Edits to a nanobody against a Clostridium GHKL domain-containing protein

The target is a GHKL domain-containing protein from Clostridium, possibly a single domain of it: MIETMSDDLRRFKHDYANVLHILESYIESNDIKGLKTFYKNELQPDSEKIINKNRSLYLLKNIKINSLKGLISSKIYSANSNNINTYIEVYDDIHELSINEIDICRIVGILLDNAIEAAVLCDKKVIRLAIIKKENYTSFIIRNICRKNTPPIHKMYEDGFSTKGYGRGIGLNTVRKIINEKYAKNVFLHTKVKDYIFKQELVIKDLN

Starting nanobody, numbered sequentially along the chain: EVQLVESGGGLVQAGGSLRLSCVASGINYDFIIAAWYRQPPGNERDWVATIRLSGTQYADSVKGRFTVSRDNAKNTLYLQMNSLEPEDTATYYCWDDVKKIWGQGTLVTVSS

Predicted complex (target, then binder):
Amino acid sequence: MIETMSDDLRRFKHDYANVLHILESYIESNDIKGLKTFYKNELQPDSEKIINKNRSLYLLKNIKINSLKGLISSKIYSANSNNINTYIEVYDDIHELSINEIDICRIVGILLDNAIEAAVLCDKKVIRLAIIKKENYTSFIIRNICRKNTPPIHKMYEDGFSTKGYGRGIGLNTVRKIINEKYAKNVFLHTKVKDYIFKQELVIKDLN
Amino acid sequence: EVQLVESGGGLVQAGGSLRLSCVASGINYDFIIAAWYRQPPGNERDWVATIRLSGTQYADSVKGRFTVSRDNAKNTLYLQMNSLEPEDTATYYCWDDVKKIWGQGTLVTVSS
């Protein structure tokens, strides 16, 4: 068993290094067509299974704020690596938000972290992310399935509240502080639990 | 098979410091929700600290003296213990709350 695990690790390292060398070759020669072909032919069976389950990942391209797209993509990748099924609904292009770029990344990052923490504890591991552009505001909606014993929302925000595995979300206090100190006029966070669905809606109203 | 291996325990004088490590073996390991527990000699296992993606929590008896952190690039969970007291003497265990896995434990002895 130890010998078998050592052999498997050796093979994985060797295969990984070979893939990197092949990718480097295509990148150095600026051969995008060859890179696409290699991806489809050598990685496609596993990639198609993952893409068919999470086909909505392409919708992240509609986030035109590069730091935010990068953050969300990183969190979704982490979620997928932990067997969380993710569903993305971003149908409109998102170019500008009336909130500092660093602050939106911090807030959305915390909301996604909380969703990942909750989802990994559930039998059905699902996160849904929607970004909805309206005439005068943009909403970020993050939903996950929560367990029957999830504490009431008001207890999650109380100082000193603690349950093992479902302790107070310290990051939510940070989100609330950022909003209240810098964006009290135009950014709002709504939390709702209904039918074992935990929903965080971040509303960012446009400013002239 | 994933295993958690603690290290960094030992004998230290009161007022001293130790840094415990917990290394996870295995491929693609992330500490999402993890904790440190301790078992004083002849007593039950007590909660010490929890680290989540969203933050950290500490037992009242160690707050301000102990710091939990993690480095997922190294698959390692840390417990920095400062201002150690004889009452901190225990076997310290790391716990992965997602995978429900205990480490083997590392003994910390704090002498007067």
């Amino acid at each position: 068993m130890i010998e078998t695990m050592s052999d498997d690790l050796r093979r994985f390292k060797h295969d990984y290094a070979n893939v990197l060398h092949i990718l480097e070759s295509y990148i150095e020669s600026n051969d995008i067509k060859g890179l696409k072909t290699f991806y489809k032919n050598e990685l496609q069976p596993d990639s198609e299974k993952i893409i068919n389950k999470n086909r909505s990942l392409y919708l992240l391209k509609n986030i035109k704020i590069n730091s935010l797209k990068g953050l969300i993509s990183s969190k979704i990748y982490s979620a997928n690596s932990n067997n969380i099924n993710t569903y993305i609904e971003v149908y409109d292009d998102i170019h500008e938000l009336s909130i500092n770029e660093i602050d939106i990344c911090r807030i959305v990052g915390i909301l996604l972290d909380n969703a990942i923490e909750a989802a990994v504890l559930c039998d059905k591991k699902v996160i849904r992310l929607a970004i909805i552009k309206k005439e005068n505001y943009t909403s970020f909606i993050i939903r996950n399935i929560c367990r029957k014993n999830t504490p009431p929302i008001h207890k999650m925000y109380e100082d000193g509240f603690s349950t093992k595995g479902y302790g107070r979300g310290i990051g939510l206090n940070t989100v609330r502080k950022i909003i209240n100190e810098k964006y009290a006029k135009n950014v709002f966070l709504h939390t709702k639990v209904k039918d074992y669905i935990f929903k965080q809606e971040l509303v960012i109203k446009d400013l002239n | 098979e994933v295993q958690l291996v603690e290290s960094g325990g030992g004998l230290v004088q009161a007022g001293g410091s130790l840094r415990l490590s917990c290394v996870a073996s295995g491929i693609n390991y992330d500490f999402i929700i993890a904790a440190w527990y301790r078992q004083p000699p002849g007593n039950e296992r007590d909660w010490v600290a929890t680290i989540r993606l969203s933050g950290t929590q500490y037992a009242d008896s160690v707050k301000g003296r102990f710091t939990v952190s993690r480095d997922n690039a190294k698959n390692t969970l840390y417990l920095q213990m400062n201002s150690l007291e004889p009452e901190d003497t225990a076997t310290y265990y790391c716990w992965d709350d997602v995978k429900k896995i205990w480490g083997q434990g590392t003994l910390v002895t704090v002498s007067s």

All structures and binding effects here are model predictions, so experiments could tell a different story.

1. The first trial was L53→Y + Q57→E, both in the nanobody's CDR2. L53 lay against the target's helical residues D113, I116 and E117, with a backbone hydrogen bond to E117, while Q57 only grazed target F161, S162 and I170. The pair was predicted to diminish binding, and the starting design remained the parent, the best design so far and the base for the next edits. The variant could not be placed reliably on the target. Tyrosine may have been too bulky for the leucine's spot, though the added negative charge at 57 could also have contributed.

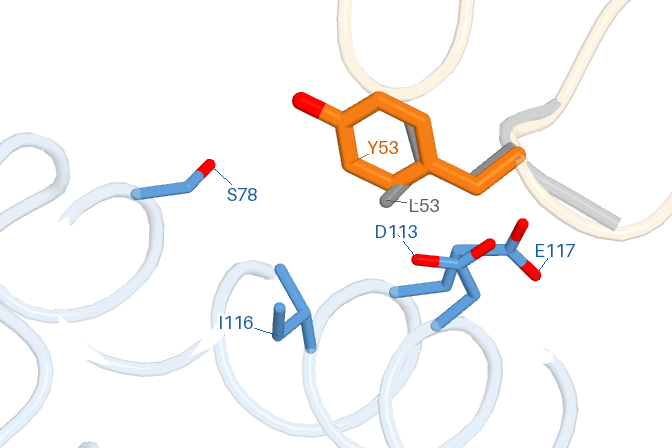
L53→Y overlaid on the parent's pose near target D113, I116 and E117, with the old side chain gray, the new one orange and target residues blue. Only one of the repeated predictions is pictured each time, with dashes for its possible hydrogen bonds; some don't hold up in repeat predictions, and the text doesn't count them.

2. Next came I33→M + R52→D. In CDR1, I33 rested on target E117 and L121. In CDR2, R52 leaned on E117, formed a salt bridge with it and hydrogen-bonded to the backbone of target G165. Predicted affinity decreased sharply, and no dependable binding mode emerged. Aspartate would put a negative charge beside a glutamate, making repulsion a plausible cause, although the methionine's share could not be separated out.

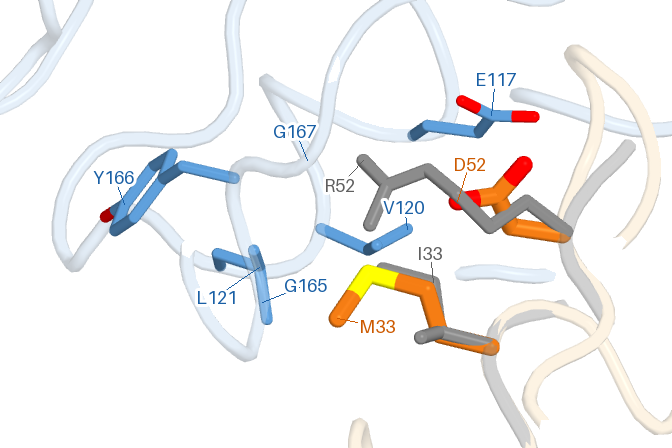
R52→D + I33→M superimposed on the parent's pose, with target E117, L121 and G165.

3. L53→R + V98→L changed the leucine on target D113, I116 and E117 along with a CDR3 valine touching target V120. This variant underperformed badly in silico, and its position on the target was uncertain. Arginine might seem a natural partner for two acidic residues, but the leucine probably fitted against their carbon atoms and I116, a job poorly suited to a charged group. The larger side chain at 98 may also have crowded V120.

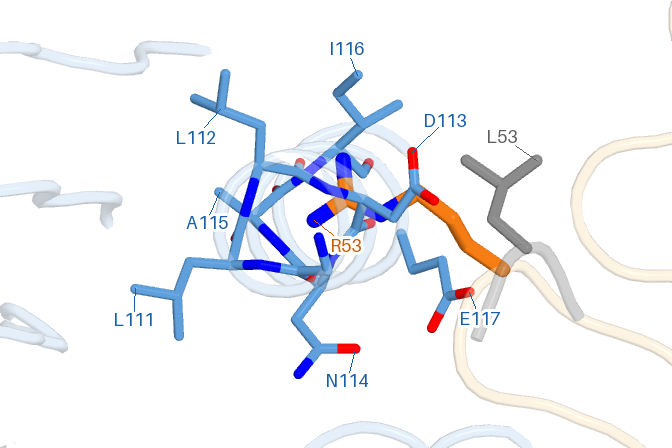
L53→R laid onto the parent's pose beside the target stretch from I110 to E117.

4. R52→T + L53→I replaced the arginine paired with target E117 and its neighbor, the leucine on the same target helix. The combination was predicted to be strongly deleterious, with no well-defined complex. Threonine lacks arginine's reach and charge, while isoleucine is as hydrophobic as leucine but branches closer to the backbone. Either change could have spoiled the fit around E117.

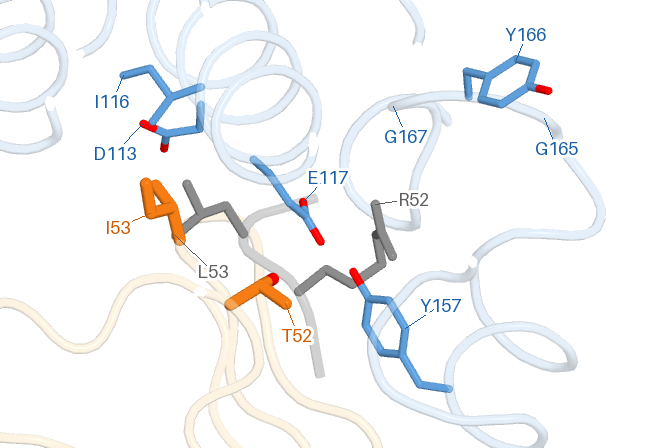
R52→T + L53→I with target D113, I116, E117 and G165.

5. In I32→H + S54→Y, the CDR1 isoleucine had contacted target N82 and E117. The CDR2 serine had hydrogen-bonded to N114 and E117, also reaching E117 through its backbone. A large drop in predicted affinity followed, and the docking became unreliable. Both edits brought rigid rings close to E117, and the site may have been unable to accommodate one or both.

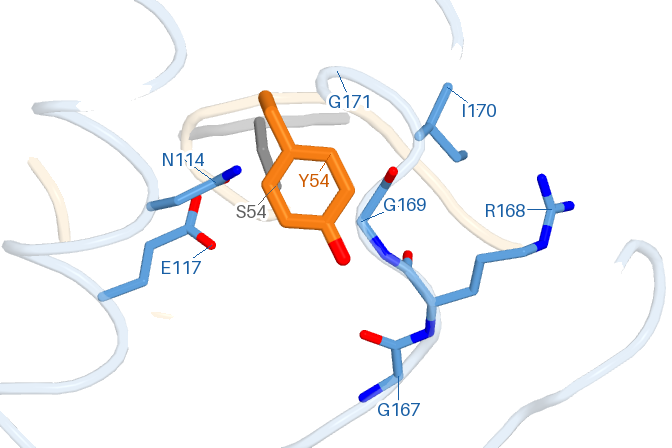
S54→Y overlaid on the parent's pose near target N114, E117 and residues G167 to G171.

6. I33→Y was a single edit to the isoleucine resting on target E117 and L121. It was predicted to diminish binding greatly, leaving no trustworthy pose. Here the loss belonged to one position. The likeliest explanation was that a long aromatic side chain with a polar tip did not fit where a compact aliphatic one had sat.

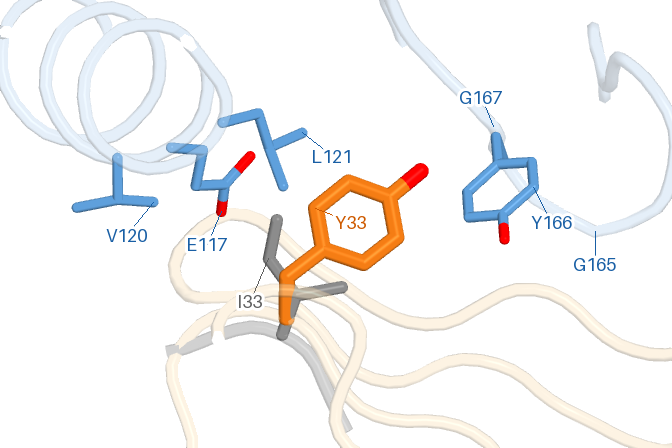
I33→Y beside target E117, V120 and L121.

7. I32→T + Q57→G altered the isoleucine against target N82 and E117 and the glutamine at the fringe of F161, S162 and I170. The result underperformed the parent in silico and lacked a convincing placement. Threonine keeps isoleucine's branching but offers less nonpolar surface, which may have weakened the contact. Glycine could also have loosened the end of CDR2.

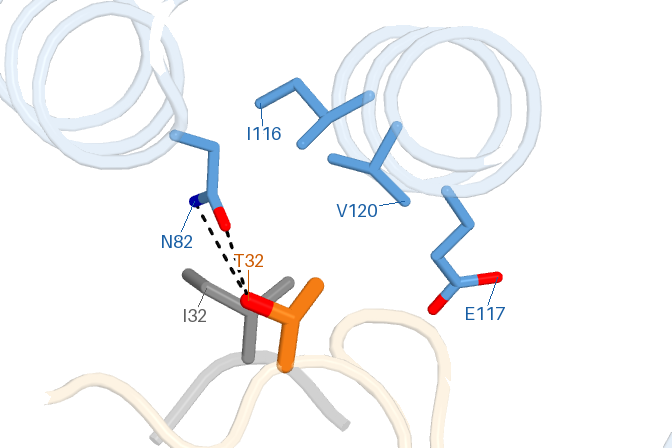
I32→T with target N82, I116, E117 and V120.

8. I33→V + L53→S shortened both the side chain on target E117 and L121 and the one on D113, I116 and E117. Predicted affinity fell steeply, and the orientation of the nanobody was left in doubt. Trimming both probably left gaps along the target helix, with serine supplying almost none of leucine's hydrophobic surface.

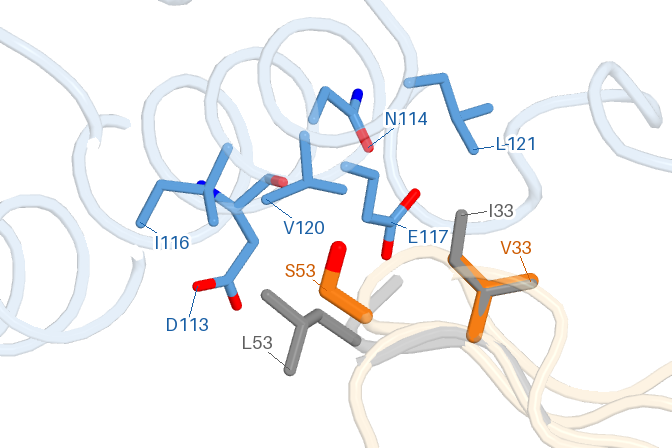
I33→V + L53→S superimposed on the parent's pose, with target D113, I116, E117 and L121.

9. I33→V + L53→Q revisited those two residues flanking target E117, this time with a longer polar side chain at 53. This pair too was predicted to be highly deleterious and gave no credible bound structure. Restoring length at 53 was not enough, perhaps because the spot needed a nonpolar group. Since both trials included V33, the valine could equally have been responsible.

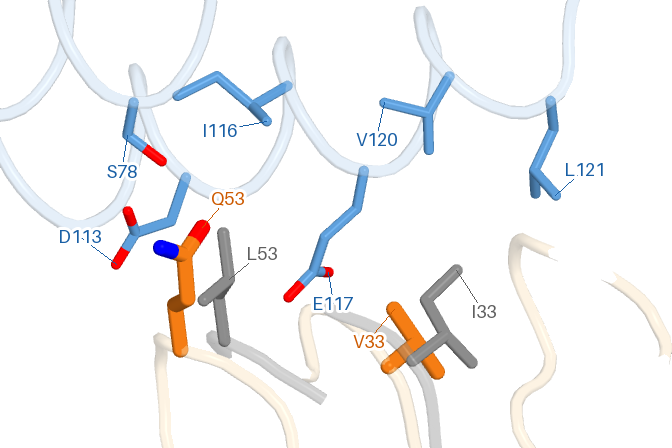
I33→V + L53→Q near target D113, I116, E117 and L121.

10. N28→T + D97→E involved a CDR1 asparagine with no consistent target contact and a CDR3 aspartate that just brushed target L121. The variant outperformed the starting design in silico and became the parent. T28 still had no consistent contact, and E97 still only brushed L121. The nanobody shifted on the target, and R52 lost its salt bridge with E117, so that bridge was apparently dispensable. The contacts did not explain the gain, and neither edit could be credited individually.

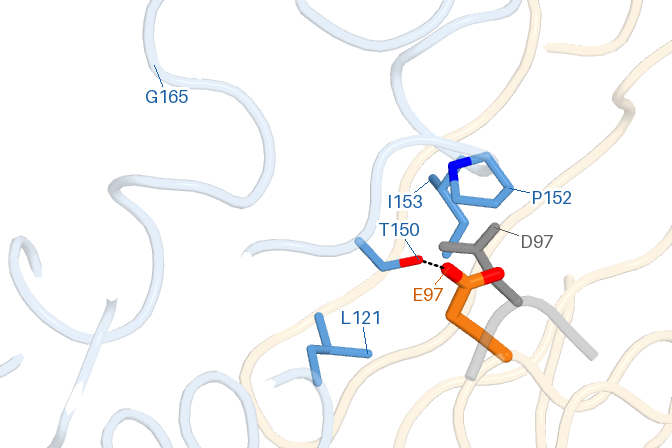
D97→E with target L121, T150, P152 and I153.

11. I32→T + L53→K was made on the new parent, where I32 touched target N82 and L53 still lay against D113, I116 and E117. The edits were predicted to diminish binding severely, and no pose could be trusted. As with arginine earlier, a positive charge near the acidic residues brought no apparent rescue. Losing nonpolar contact at one or both positions was the more likely effect.

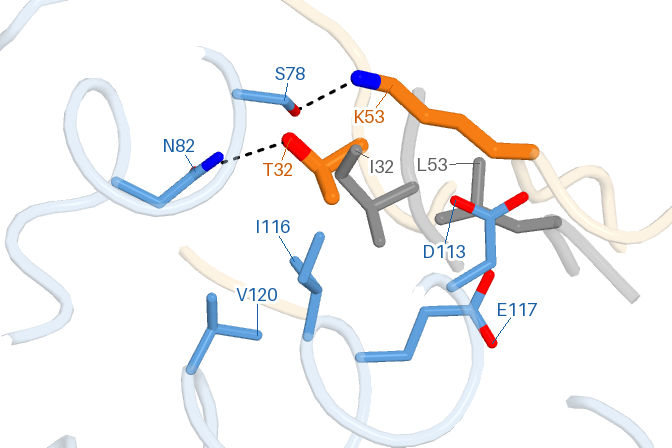
I32→T + L53→K beside target N82, D113, I116 and E117.

12. L53→R + S54→N changed the same leucine and the adjacent serine, which now hydrogen-bonded to target E117 through both side chain and backbone. In silico, the variant fell far short of the parent, with an unresolved binding mode. Arginine at 53 had now featured in large losses with different partner edits, which cast suspicion on it without clearing the asparagine.

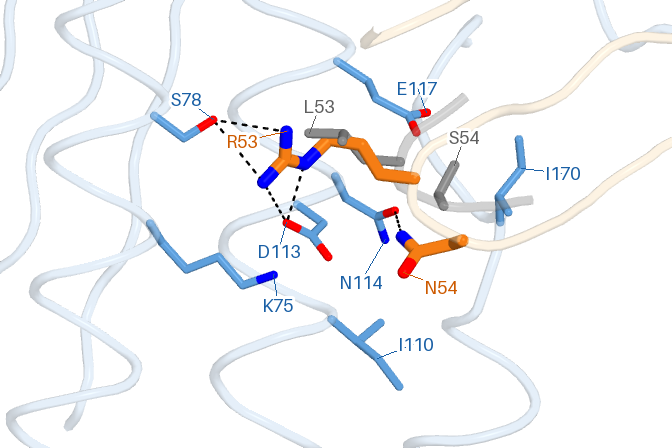
L53→R + S54→N with target D113, N114 and E117.

13. S54→L, on its own, replaced the serine that hydrogen-bonded to target E117. It was predicted to be neutral, so the parent was unchanged. L54 gave up the side-chain hydrogen bond, kept the backbone one and settled against target I110, D113, N114 and E117. The pose shifted, and the nanobody's D30 gained a hydrogen bond to target S78. The new contacts seemed roughly to offset the lost bond, suggesting that position 54 needed neither a hydroxyl nor a very small side chain.

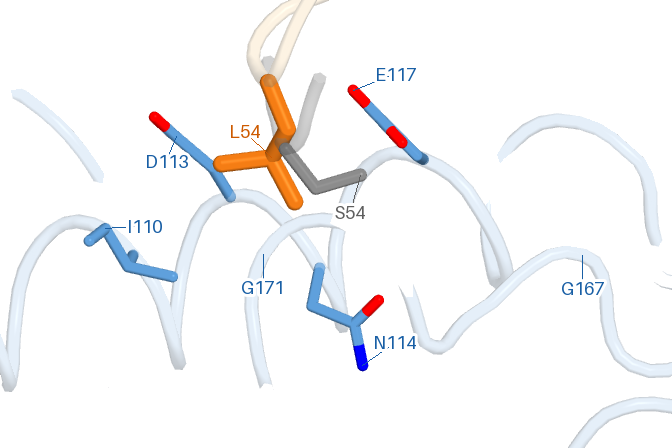
S54→L among target I110, D113, N114 and E117.

14. Y29→G + S54→L combined the same swap of the E117-bonded serine with removal of a CDR1 tyrosine that had no lasting target contact. Predicted affinity increased, and both edits were carried forward. L54 made the same contacts as in the previous trial, and G29 lightly touched target S81 and N82. The pose shifted, with the nanobody's D30 again bonding to S78 and now also to N82 through its backbone, while R52 came against target Y166. Because S54→L alone had been neutral, the gain pointed to Y29→G, at least alongside L54. Glycine's small size and flexibility may have let CDR1 move closer to the helix carrying S78 and N82.

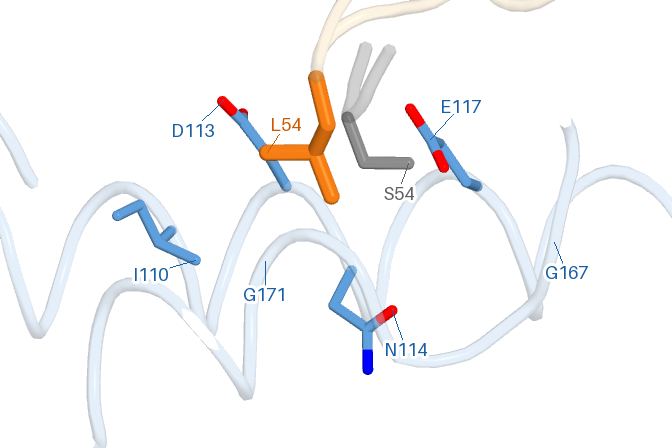
S54→L with target I110, D113, N114, E117 and G171.

15. V98→P changed the CDR3 valine that sat on target V120. The edit was predicted to boost binding, and this variant became the parent. P98 kept the V120 contact, the pose moved again, and R52 lost its contact with Y166. No new contact accounted for the improvement. Proline may have steadied CDR3 in a useful shape while still presenting a small nonpolar surface to V120.

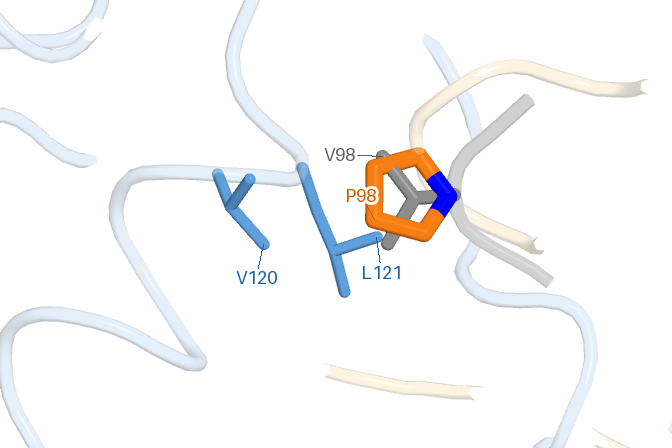
V98→P next to target V120 and L121.

16. G29→N + L53→E edited the glycine skimming target S81 and N82 and the leucine on D113, I116 and E117. The variant underperformed by a wide margin in silico, had no reliable placement and was dropped. Glutamate at 53 would bring negative charge next to two acidic target residues while removing hydrophobic contact. Asparagine may also have undone the freedom that glycine gave CDR1.

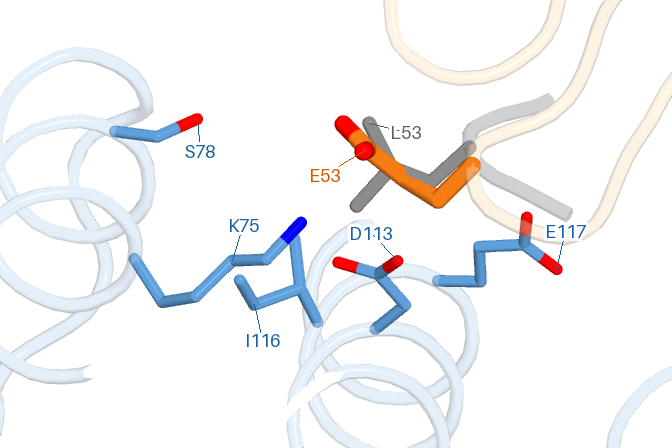
L53→E near target D113, I116 and E117.

The best design overall came from trial 15 and carried N28→T + Y29→G + S54→L + D97→E + V98→P. It far outperformed the starting nanobody in silico, and its interface was predicted with confidence.

Final sequence: EVQLVESGGGLVQAGGSLRLSCVASGITGDFIIAAWYRQPPGNERDWVATIRLLGTQYADSVKGRFTVSRDNAKNTLYLQMNSLEPEDTATYYCWDEPKKIWGQGTLVTVSS

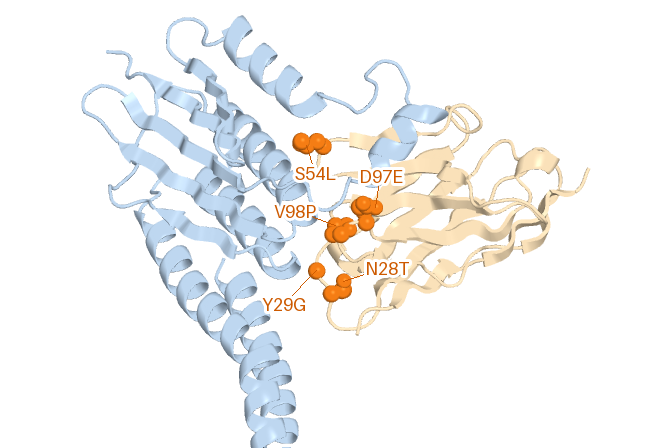
The whole final complex, with the target pale blue, the nanobody pale orange and the side chains that differ from the start shown as orange spheres.

For this target, the predictions favor a binder that covers the helical surface from I110 to L121 with aliphatic side chains, centered on E117. In the final model, the nanobody's I32, I33, L53 and L54 all surrounded that glutamate, and the backbones of L53 and L54 hydrogen-bonded to it. The favored residues are isoleucine at 32 and 33 and leucine at 53. Every variant that changed any of them lost predicted affinity, although only I33→Y was tested alone. Position 54 accepted serine or leucine. Arginine is the safest choice at 52, where it ended up against E117 and hydrogen-bonded to the backbone of target G167, even without its original salt bridge.

The predicted gains came from the edges of that core. In CDR1, the models favor glycine at 29, with D30 bonding to target S78 and N82. In CDR3, they favor proline at 98 against target V120, while T28 and E97 were supported only as a pair. The final interface also had the nanobody's E97 on target L121 and I153, W95 on I153, T50 on Y157 and K99 hydrogen-bonded to N82, though the last three positions were never varied.

The predictions argue against tyrosine at 33 and, less directly, against aromatic rings elsewhere around E117, short replacements for R52, and polar or charged residues at 32 or 53. That includes positive charges at 53, however inviting the target's D113 and E117 make them look.